The target is Ten1 from Verticillium, a subunit of the telomere-associated CST complex, and the sequence shown may be only one domain of it.

Target sequence: MSRGPLPSQICLLADLSVKSPGDKVRFLGCVTAYTVATATLVLCHSFPSGTDTAAHVDVKLVLESLTGEQVRIGEWVNIIGYITSKVLKDASQYAHQPTSSRNEVSVQALLLWSAGPMQVQRYEELLSSNKKYAA

The starting binder is an antibody Fv: VH: QVQLVQSGAELKKPGASVKLSCKASGYTFTDYFISWVKQATGQGLEWIGEIFPLVGIAYYNEKFKGRATLTADKSTSTAYMELRSLRSEDSAVYFCARNVDFDASDIWGTGTTVTVSS VL: DIQMTQSPSSLSASVGDRVTITCKASDHIFKDVAWYQQKPGQAPRLLISGASNLQTGVPSRFSGSGTGKDYTLTISSLQPEDFATYYCQQYYGIRHTFGGGTKVEIK

Predicted structure:
Amino acid sequence: MSRGPLPSQICLLADLSVKSPGDKVRFLGCVTAYTVATATLVLCHSFPSGTDTAAHVDVKLVLESLTGEQVRIGEWVNIIGYITSKVLKDASQYAHQPTSSRNEVSVQALLLWSAGPMQVQRYEELLSSNKKYAA
Amino acid sequence: QVQLVQSGAELKKPGASVKLSCKASGYTFTDYFISWVKQATGQGLEWIGEIFPLVGIAYYNEKFKGRATLTADKSTSTAYMELRSLRSEDSAVYFCARNVDFDASDIWGTGTTVTVSS
Amino acid sequence: DIQMTQSPSSLSASVGDRVTITCKASDHIFKDVAWYQQKPGQAPRLLISGASNLQTGVPSRFSGSGTGKDYTLTISSLQPEDFATYYCQQYYGIRHTFGGGTKVEIK
């Protein structure tokens, strides 16, 4: 019994743009903003290089376990959640900034926990060697 | 070879507490959630809650109103459910089960019978 | 919470019959539906996840279908070992809900 099955839904943050509303997803991201009034984290991950997707993560359901550290800019977190909506840079003709700014994906978080630097490195290595997770 | 082994039957009086165990083997304990499900005699299945053992975060059915506490011990690959302030309607079989990322439960324990009688 | 209304609550059938069990969710659950079989004195056994994904080791006479709020479990040709109680479960979001169950009995 050297290993159990891996979660089937793990993906790169970059891959969220090709998911559909209602899909359950698991990914890592780096906190770039937190808006207290809406309980929304903005997560990014510059991998693969040139990635231009941001996840807007609603943390209302996980507030009881959310720490001040987990919302600091530069912290890495794991998310399990589901896609609620998307605003894709190529699909929007009414964007006020249609300048190839990034894809914006909204996620309702079900679980959030901290990631360490080795977890981020291992995550990138795993998904680089497993092409089925490449977008 | 994946299995969940549950603790033995419990006989309790109203107002007491019970702590049930669910020992996992044959897989990486911290990769999966453990769910707890109640089944009273002749009744259907009722979801109590689930825990993610890697970080110890748990989710609950509101019906259990803080009476249930889910914990996990990573060093022994064991999940626990404590149910406090027992009532006669808590008499049931309690199952643990595993799932991936809030998905369906693919492996179930054999259940623990709890009897609450005065 | 999303309620699951399962019907019928019981049915009688003969070996070889086609059996259909339905569950209706109170809201859209995006195919996050599982079906379980339970025999007396035993734990539930997962048959189908994701509305239609047959689990390893489950006979191909079991199938699931549905979208939105309406989901079905079908047993194409009932066998003696299929007399059991069947439960649907929605697992969309944080809170999970089981249907009330369908007892399948020998006629």

The site spans the target's N-terminal loop, a strand face carrying K24, R26, I80, Y82 and L110 to W113, and the stretch from L61 to S65. Binder residues take the prefix H: (heavy chain) or L: (light chain), while target residues have none. Numbering runs sequentially along each chain and follows no antibody scheme.

All structures and binding effects described here come from computation rather than experiment. Each variant is built on the baseline, the best design so far, and compared with it.

## Variant 1

H:D101I + L:Y92T decreases predicted affinity. In the baseline, H:D101 of CDR-H3 forms a salt bridge with R26 and rests against I80, while L:Y92 of CDR-L3 lies on Y82. The variant has no reliable pose, so its contacts are unknown. Losing the charge, the ring or both could be responsible.

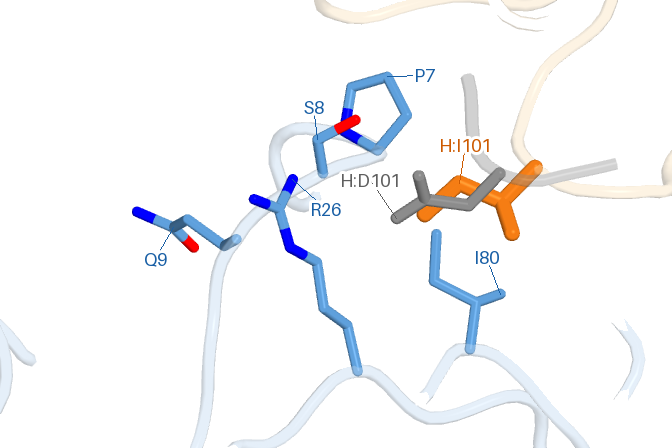
H:D101I near S8, R26 and I80, with the old side chain in gray, the new one in orange and target residues in blue. These views use one predicted model apiece and draw its polar contacts as dashes; the description keeps to bonds found in a majority of the models.

## Variant 2

With H:F52D + H:F102I, predicted affinity decreases sharply. H:F52 of CDR-H2 covers L111 and W113. H:F102 of CDR-H3 sits among K24, I80, L110 and L111, and its backbone hydrogen-bonds to K24. The variant cannot be placed with confidence, plausibly because a carboxylate and a smaller side chain are poor substitutes for two rings on a nonpolar surface.

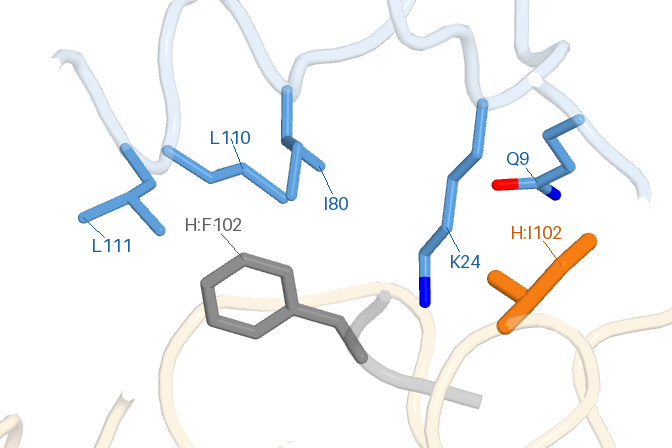
H:F102I overlaid on the baseline pose, with K24, I80, L110 and L111.

## Variant 3

Predicted affinity increases with L:Y91H. This CDR-L3 position hydrogen-bonds to K24 through its backbone both before and after the replacement, so the contacts do not explain the gain. L:Y91H joins the baseline.

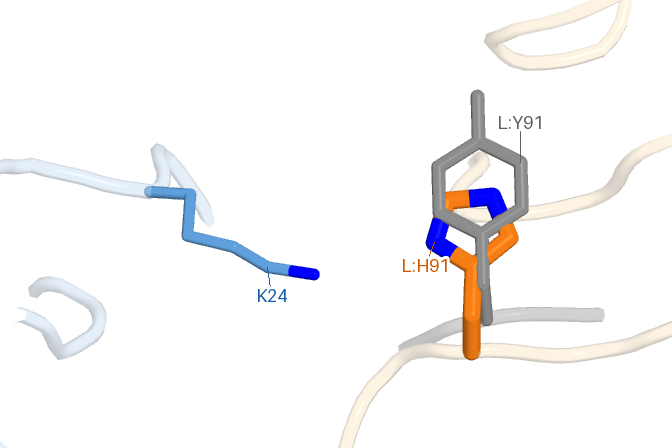
L:Y91H beside K24.

## Variant 4

H:D31L + H:F52L brings a large decrease in predicted affinity, and no dependable pose emerges. H:D31 of CDR-H1 only grazes L6 and P7, whereas H:F52 lies against L111 and W113. The lost ring is thus the likelier cause, although the two replacements are not separated.

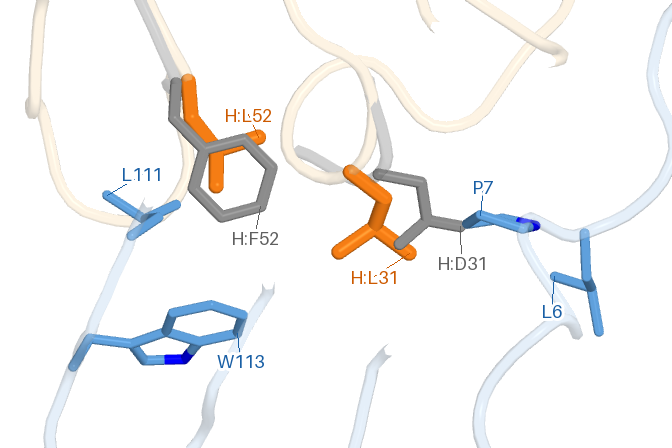
H:F52L and H:D31L overlaid on the baseline pose, with L6, P7, L111 and W113.

## Variant 5

H:V100Y + L:D32Y brings a large increase in predicted affinity. In CDR-L1, L:D32 gives up a salt bridge with K24, and the tyrosine instead rests on P5 and K24 and hydrogen-bonds to the backbones of G22 and K24. In CDR-H3, H:V100 leans on P7, while its successor only brushes S8 and R26.

The pose shifts, bringing H:D103 onto P7, L:K31 onto P5 and L:S52 into a hydrogen bond with the G4 backbone. This wider hold on the N-terminal loop may explain the gain, though neither replacement can be credited alone. Both are carried forward.

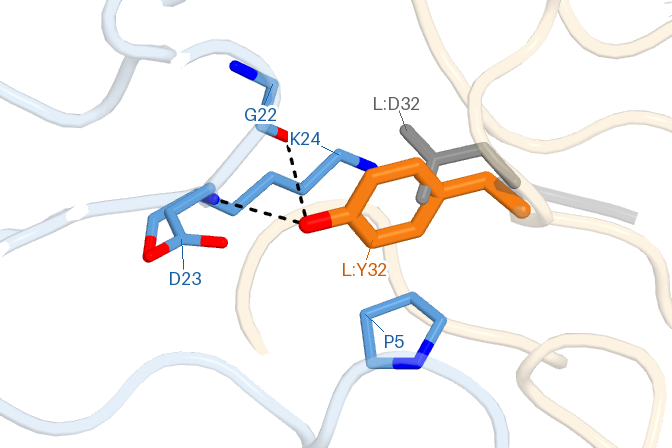
L:D32Y with P5, G22, D23 and K24.

## Variant 6

For H:F33S, predicted affinity decreases steeply. The CDR-H1 phenylalanine contacts L111, but serine makes no lasting contact with the target. The pose moves: H:V55 reaches L111 and H:Y100 reaches L6 and P7, while the H:D101 salt bridge to R26 disappears, along with H:F52 on W113 and H:D103 on P7. The ring seems to hold its neighbors in position as well as covering L111.

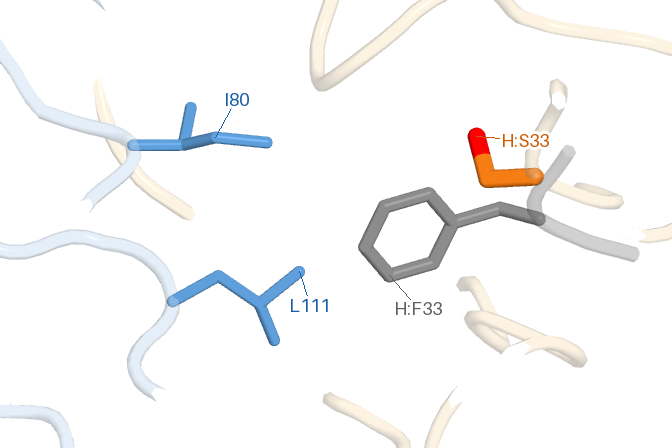
H:F33S near I80 and L111.

## Variant 7

The pair H:L54K + L:Y32K decreases predicted affinity. In CDR-H2, a leucine lying on W113 becomes a positive charge close to R26, which probably repels it. L:K32 keeps the hydrogen bond to G22 and reaches Y82, but loses the tyrosine's contacts with P5 and K24. In the shifted pose, H:D101 takes over the backbone hydrogen bond to K24 from H:F102, and H:D103 and L:K31 leave the N-terminal prolines.

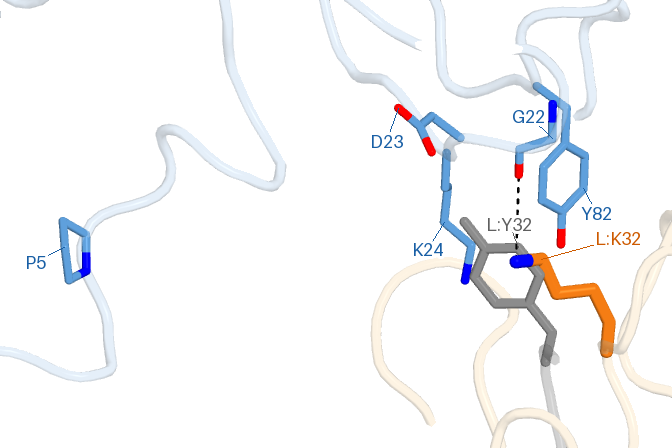
L:Y32K among P5, G22, K24 and Y82.

## Variant 8

L:Y32H leaves predicted affinity essentially unchanged. Histidine still rests on P5 and K24 and hydrogen-bonds to the G22 backbone, losing only the bond to the K24 backbone. A smaller polar ring appears sufficient here. The baseline keeps tyrosine.

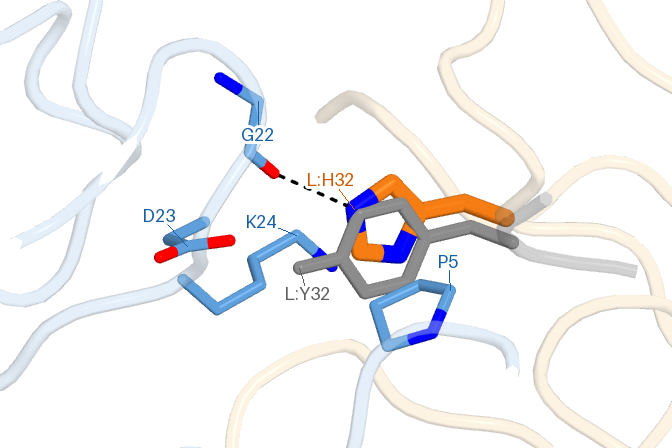
L:Y32H with P5, G22, D23 and K24.

## Variant 9

Under L:Y32H + L:Y92F, predicted affinity increases. L:H32 behaves as in the previous variant. L:F92 stays on Y82 and adds a hydrogen bond from its own backbone to K24, while L:F30 gains contact with P21. Since L:Y32H alone makes little difference, the gain points to L:Y92F, at least alongside histidine. Removing the hydroxyl may let the loop settle more closely. Both replacements enter the baseline.

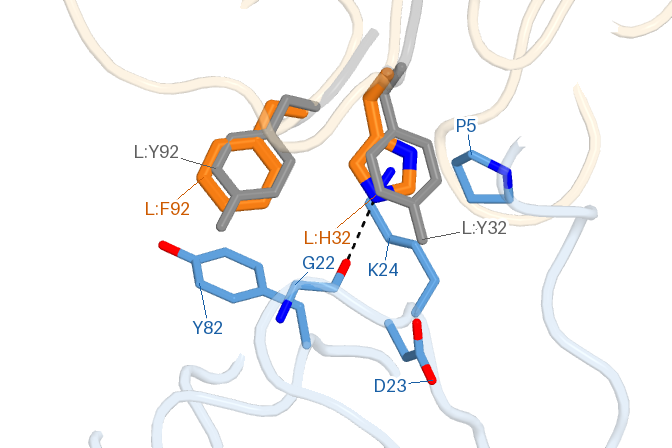
L:Y32H and L:Y92F with P5, G22, K24 and Y82.

## Variant 10

A decrease in predicted affinity follows H:L54G + L:G50N. Glycine removes the side chain that meets W113. In CDR-L2, L:G50 skims G4 and P5, and asparagine finds no stable contact there. H:F102 gains contact with K24, but this apparently cannot offset the losses.

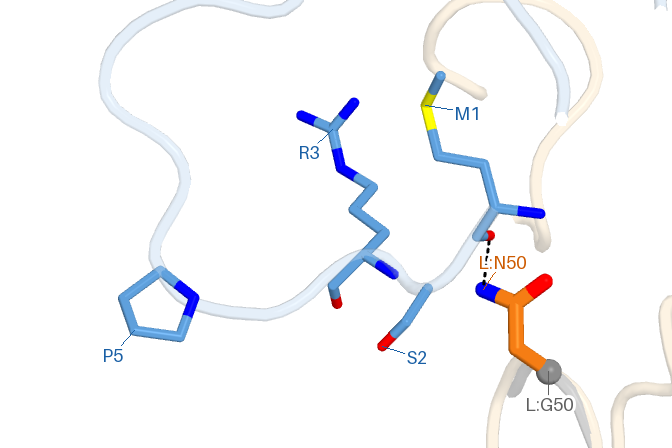
L:G50N near S2, R3 and P5.

## Variant 11

H:Y100S decreases predicted affinity. Tyrosine lightly touches P7, S8 and R26, and serine only the first two. Nearby, H:D31 gains contact with P7, and H:Y32 meets P5 and hydrogen-bonds to its backbone. These contacts do not account for the decrease, so the large side chain may act indirectly, perhaps by shaping CDR-H3.

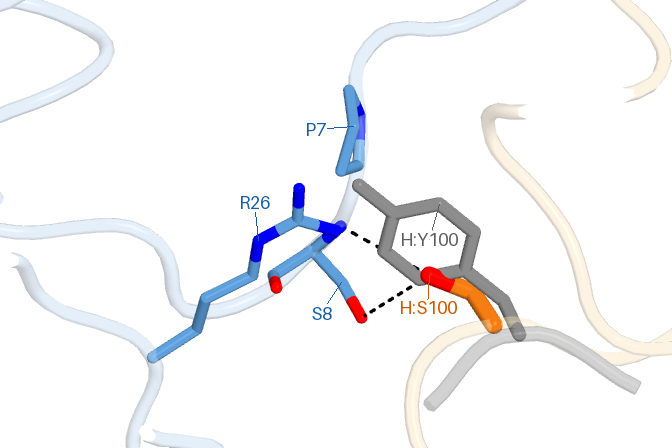
H:Y100S near P7, S8 and R26.

## Variant 12

Predicted affinity holds about level with H:F52Y. The ring still covers L111 and W113, and the new hydroxyl hydrogen-bonds to R26. That bond may only repay the cost of taking the polar groups out of water. Phenylalanine stays in the baseline.

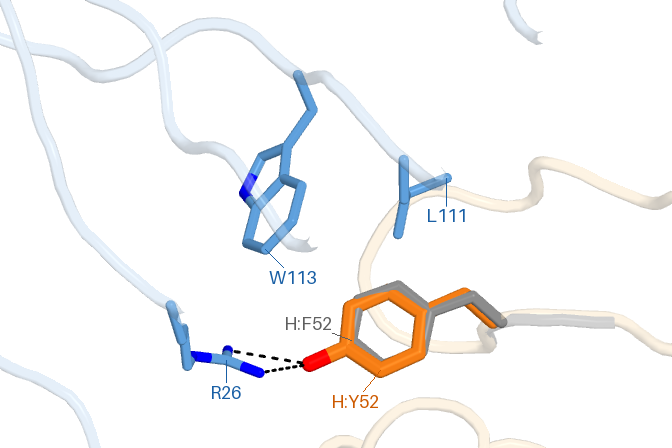
H:F52Y with R26, L111 and W113.

## Variant 13

With H:I57S + L:I94L, predicted affinity decreases. H:I57 of CDR-H2 fits against S65 and L111, whereas serine hardly reaches L111. In CDR-L3, leucine preserves the contacts with L61 and L110. Also lost are H:Y59 on L111, a salt bridge from framework residue H:K65 to E64, and the L:F92 backbone bond to K24. The smaller side chain at H:57 is the more obvious suspect, but it is not tested alone.

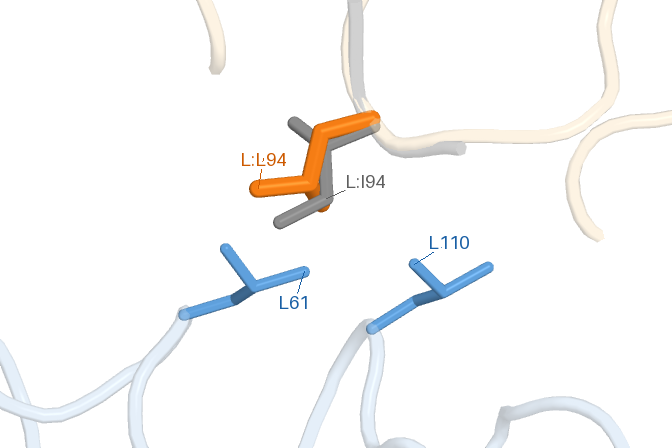
L:I94L against L61 and L110.

## Variant 14

H:F52L + H:F102D decreases predicted affinity greatly, and the pose becomes uncertain. One replacement removes the ring on L111 and W113, and the other puts a charge where phenylalanine meets I80, L110 and L111. Burying a carboxylate there would be costly. Every variant lacking a ring at H:52 fares badly, though each carries a second replacement.

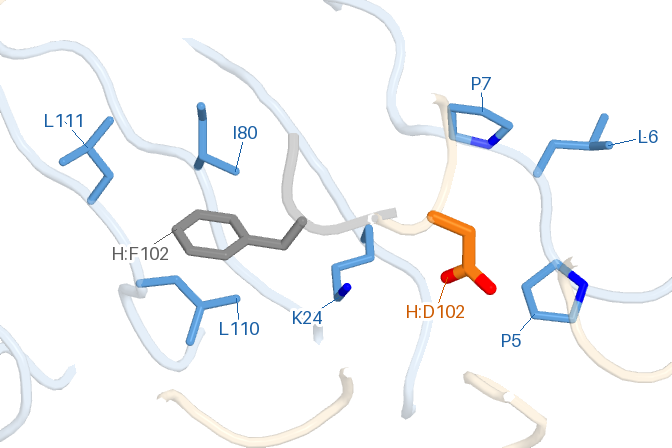
H:F102D overlaid on the baseline pose, with K24, I80, L110 and L111.

## Variant 15

Predicted affinity decreases for H:I57S + H:D101N. Serine again loses the close fit against S65 and L111. H:N101 keeps the contacts with S8 and I80 and adds a bond to the S8 backbone, but the salt bridge to R26 becomes a neutral hydrogen bond. H:F33 gains I80 and H:F102 gains K24. Because H:I57S appears in another weaker variant, the cost of losing the charge remains unclear.

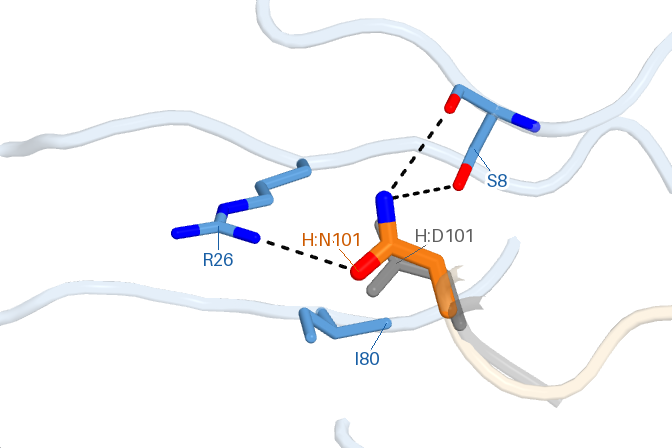
H:D101N with S8, R26 and I80.

## Variant 16

The result of H:F33V + L:N53M is a large decrease in predicted affinity. Valine, like serine earlier, fails to hold L111. L:N53 of CDR-L2 sits against G4 and hydrogen-bonds to the backbones of G4 and P5, while methionine lacks the amide and only glances along R3 to L6. The L:F92 bond to K24 also goes. Either replacement could be costly.

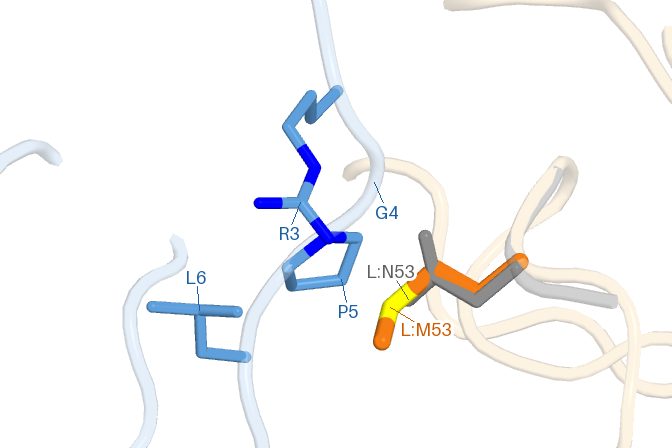
L:N53M beside R3, G4, P5 and L6.

## Variant 17

H:V55L decreases predicted affinity substantially. This CDR-H2 valine touches W113, and leucine touches both W113 and L111, but neighboring H:I57 loses S65. The contacts hardly explain so large an effect. The longer side chain may crowd the loop.

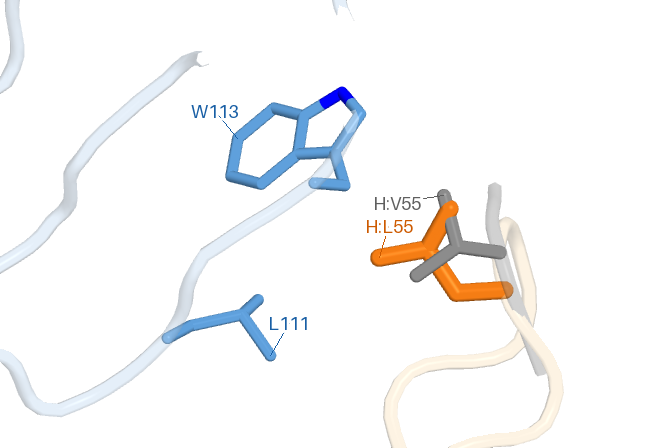
H:V55L against L111 and W113.

## Final design

The best design is variant 9, which differs from the start by H:V100Y + L:D32H + L:Y91H + L:Y92F. Its predicted affinity is far higher, and its interface is modelled with confidence.

Final sequence: VH: QVQLVQSGAELKKPGASVKLSCKASGYTFTDYFISWVKQATGQGLEWIGEIFPLVGIAYYNEKFKGRATLTADKSTSTAYMELRSLRSEDSAVYFCARNYDFDASDIWGTGTTVTVSS VL: DIQMTQSPSSLSASVGDRVTITCKASDHIFKHVAWYQQKPGQAPRLLISGASNLQTGVPSRFSGSGTGKDYTLTISSLQPEDFATYYCQQHFGIRHTFGGGTKVEIK

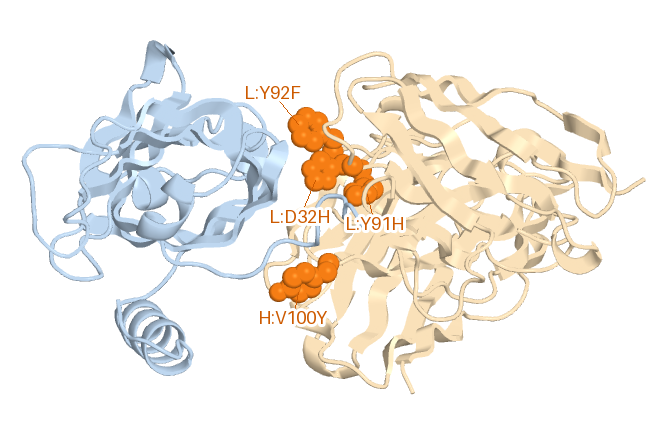
The whole final complex, with the target in pale blue, the binder in pale orange and side chains that differ from the start as orange spheres.

## What the target wants

The predictions favor nonpolar cover over I80, L110, L111 and W113. Phenylalanines at H:33 and H:102 and either phenylalanine or tyrosine at H:52 provide it, flanked by H:L54, H:V55 and H:I57. Toward R26, the best design keeps the acidic H:D101, with a bulky tyrosine at H:100.

On the light chain, they favor tyrosine or histidine at L:32 against P5 and K24, histidine at L:91, and phenylalanine at L:92 against Y82. The polar L:S52 and L:N53 hold the backbone of the N-terminal loop.

The clearest things to avoid are serine at H:33 or H:100 and leucine at H:55. Paired replacements also caution against removing the other rings, shrinking H:54 or H:57, placing charges on the nonpolar patch or a positive charge near R26, and losing the amide at L:53.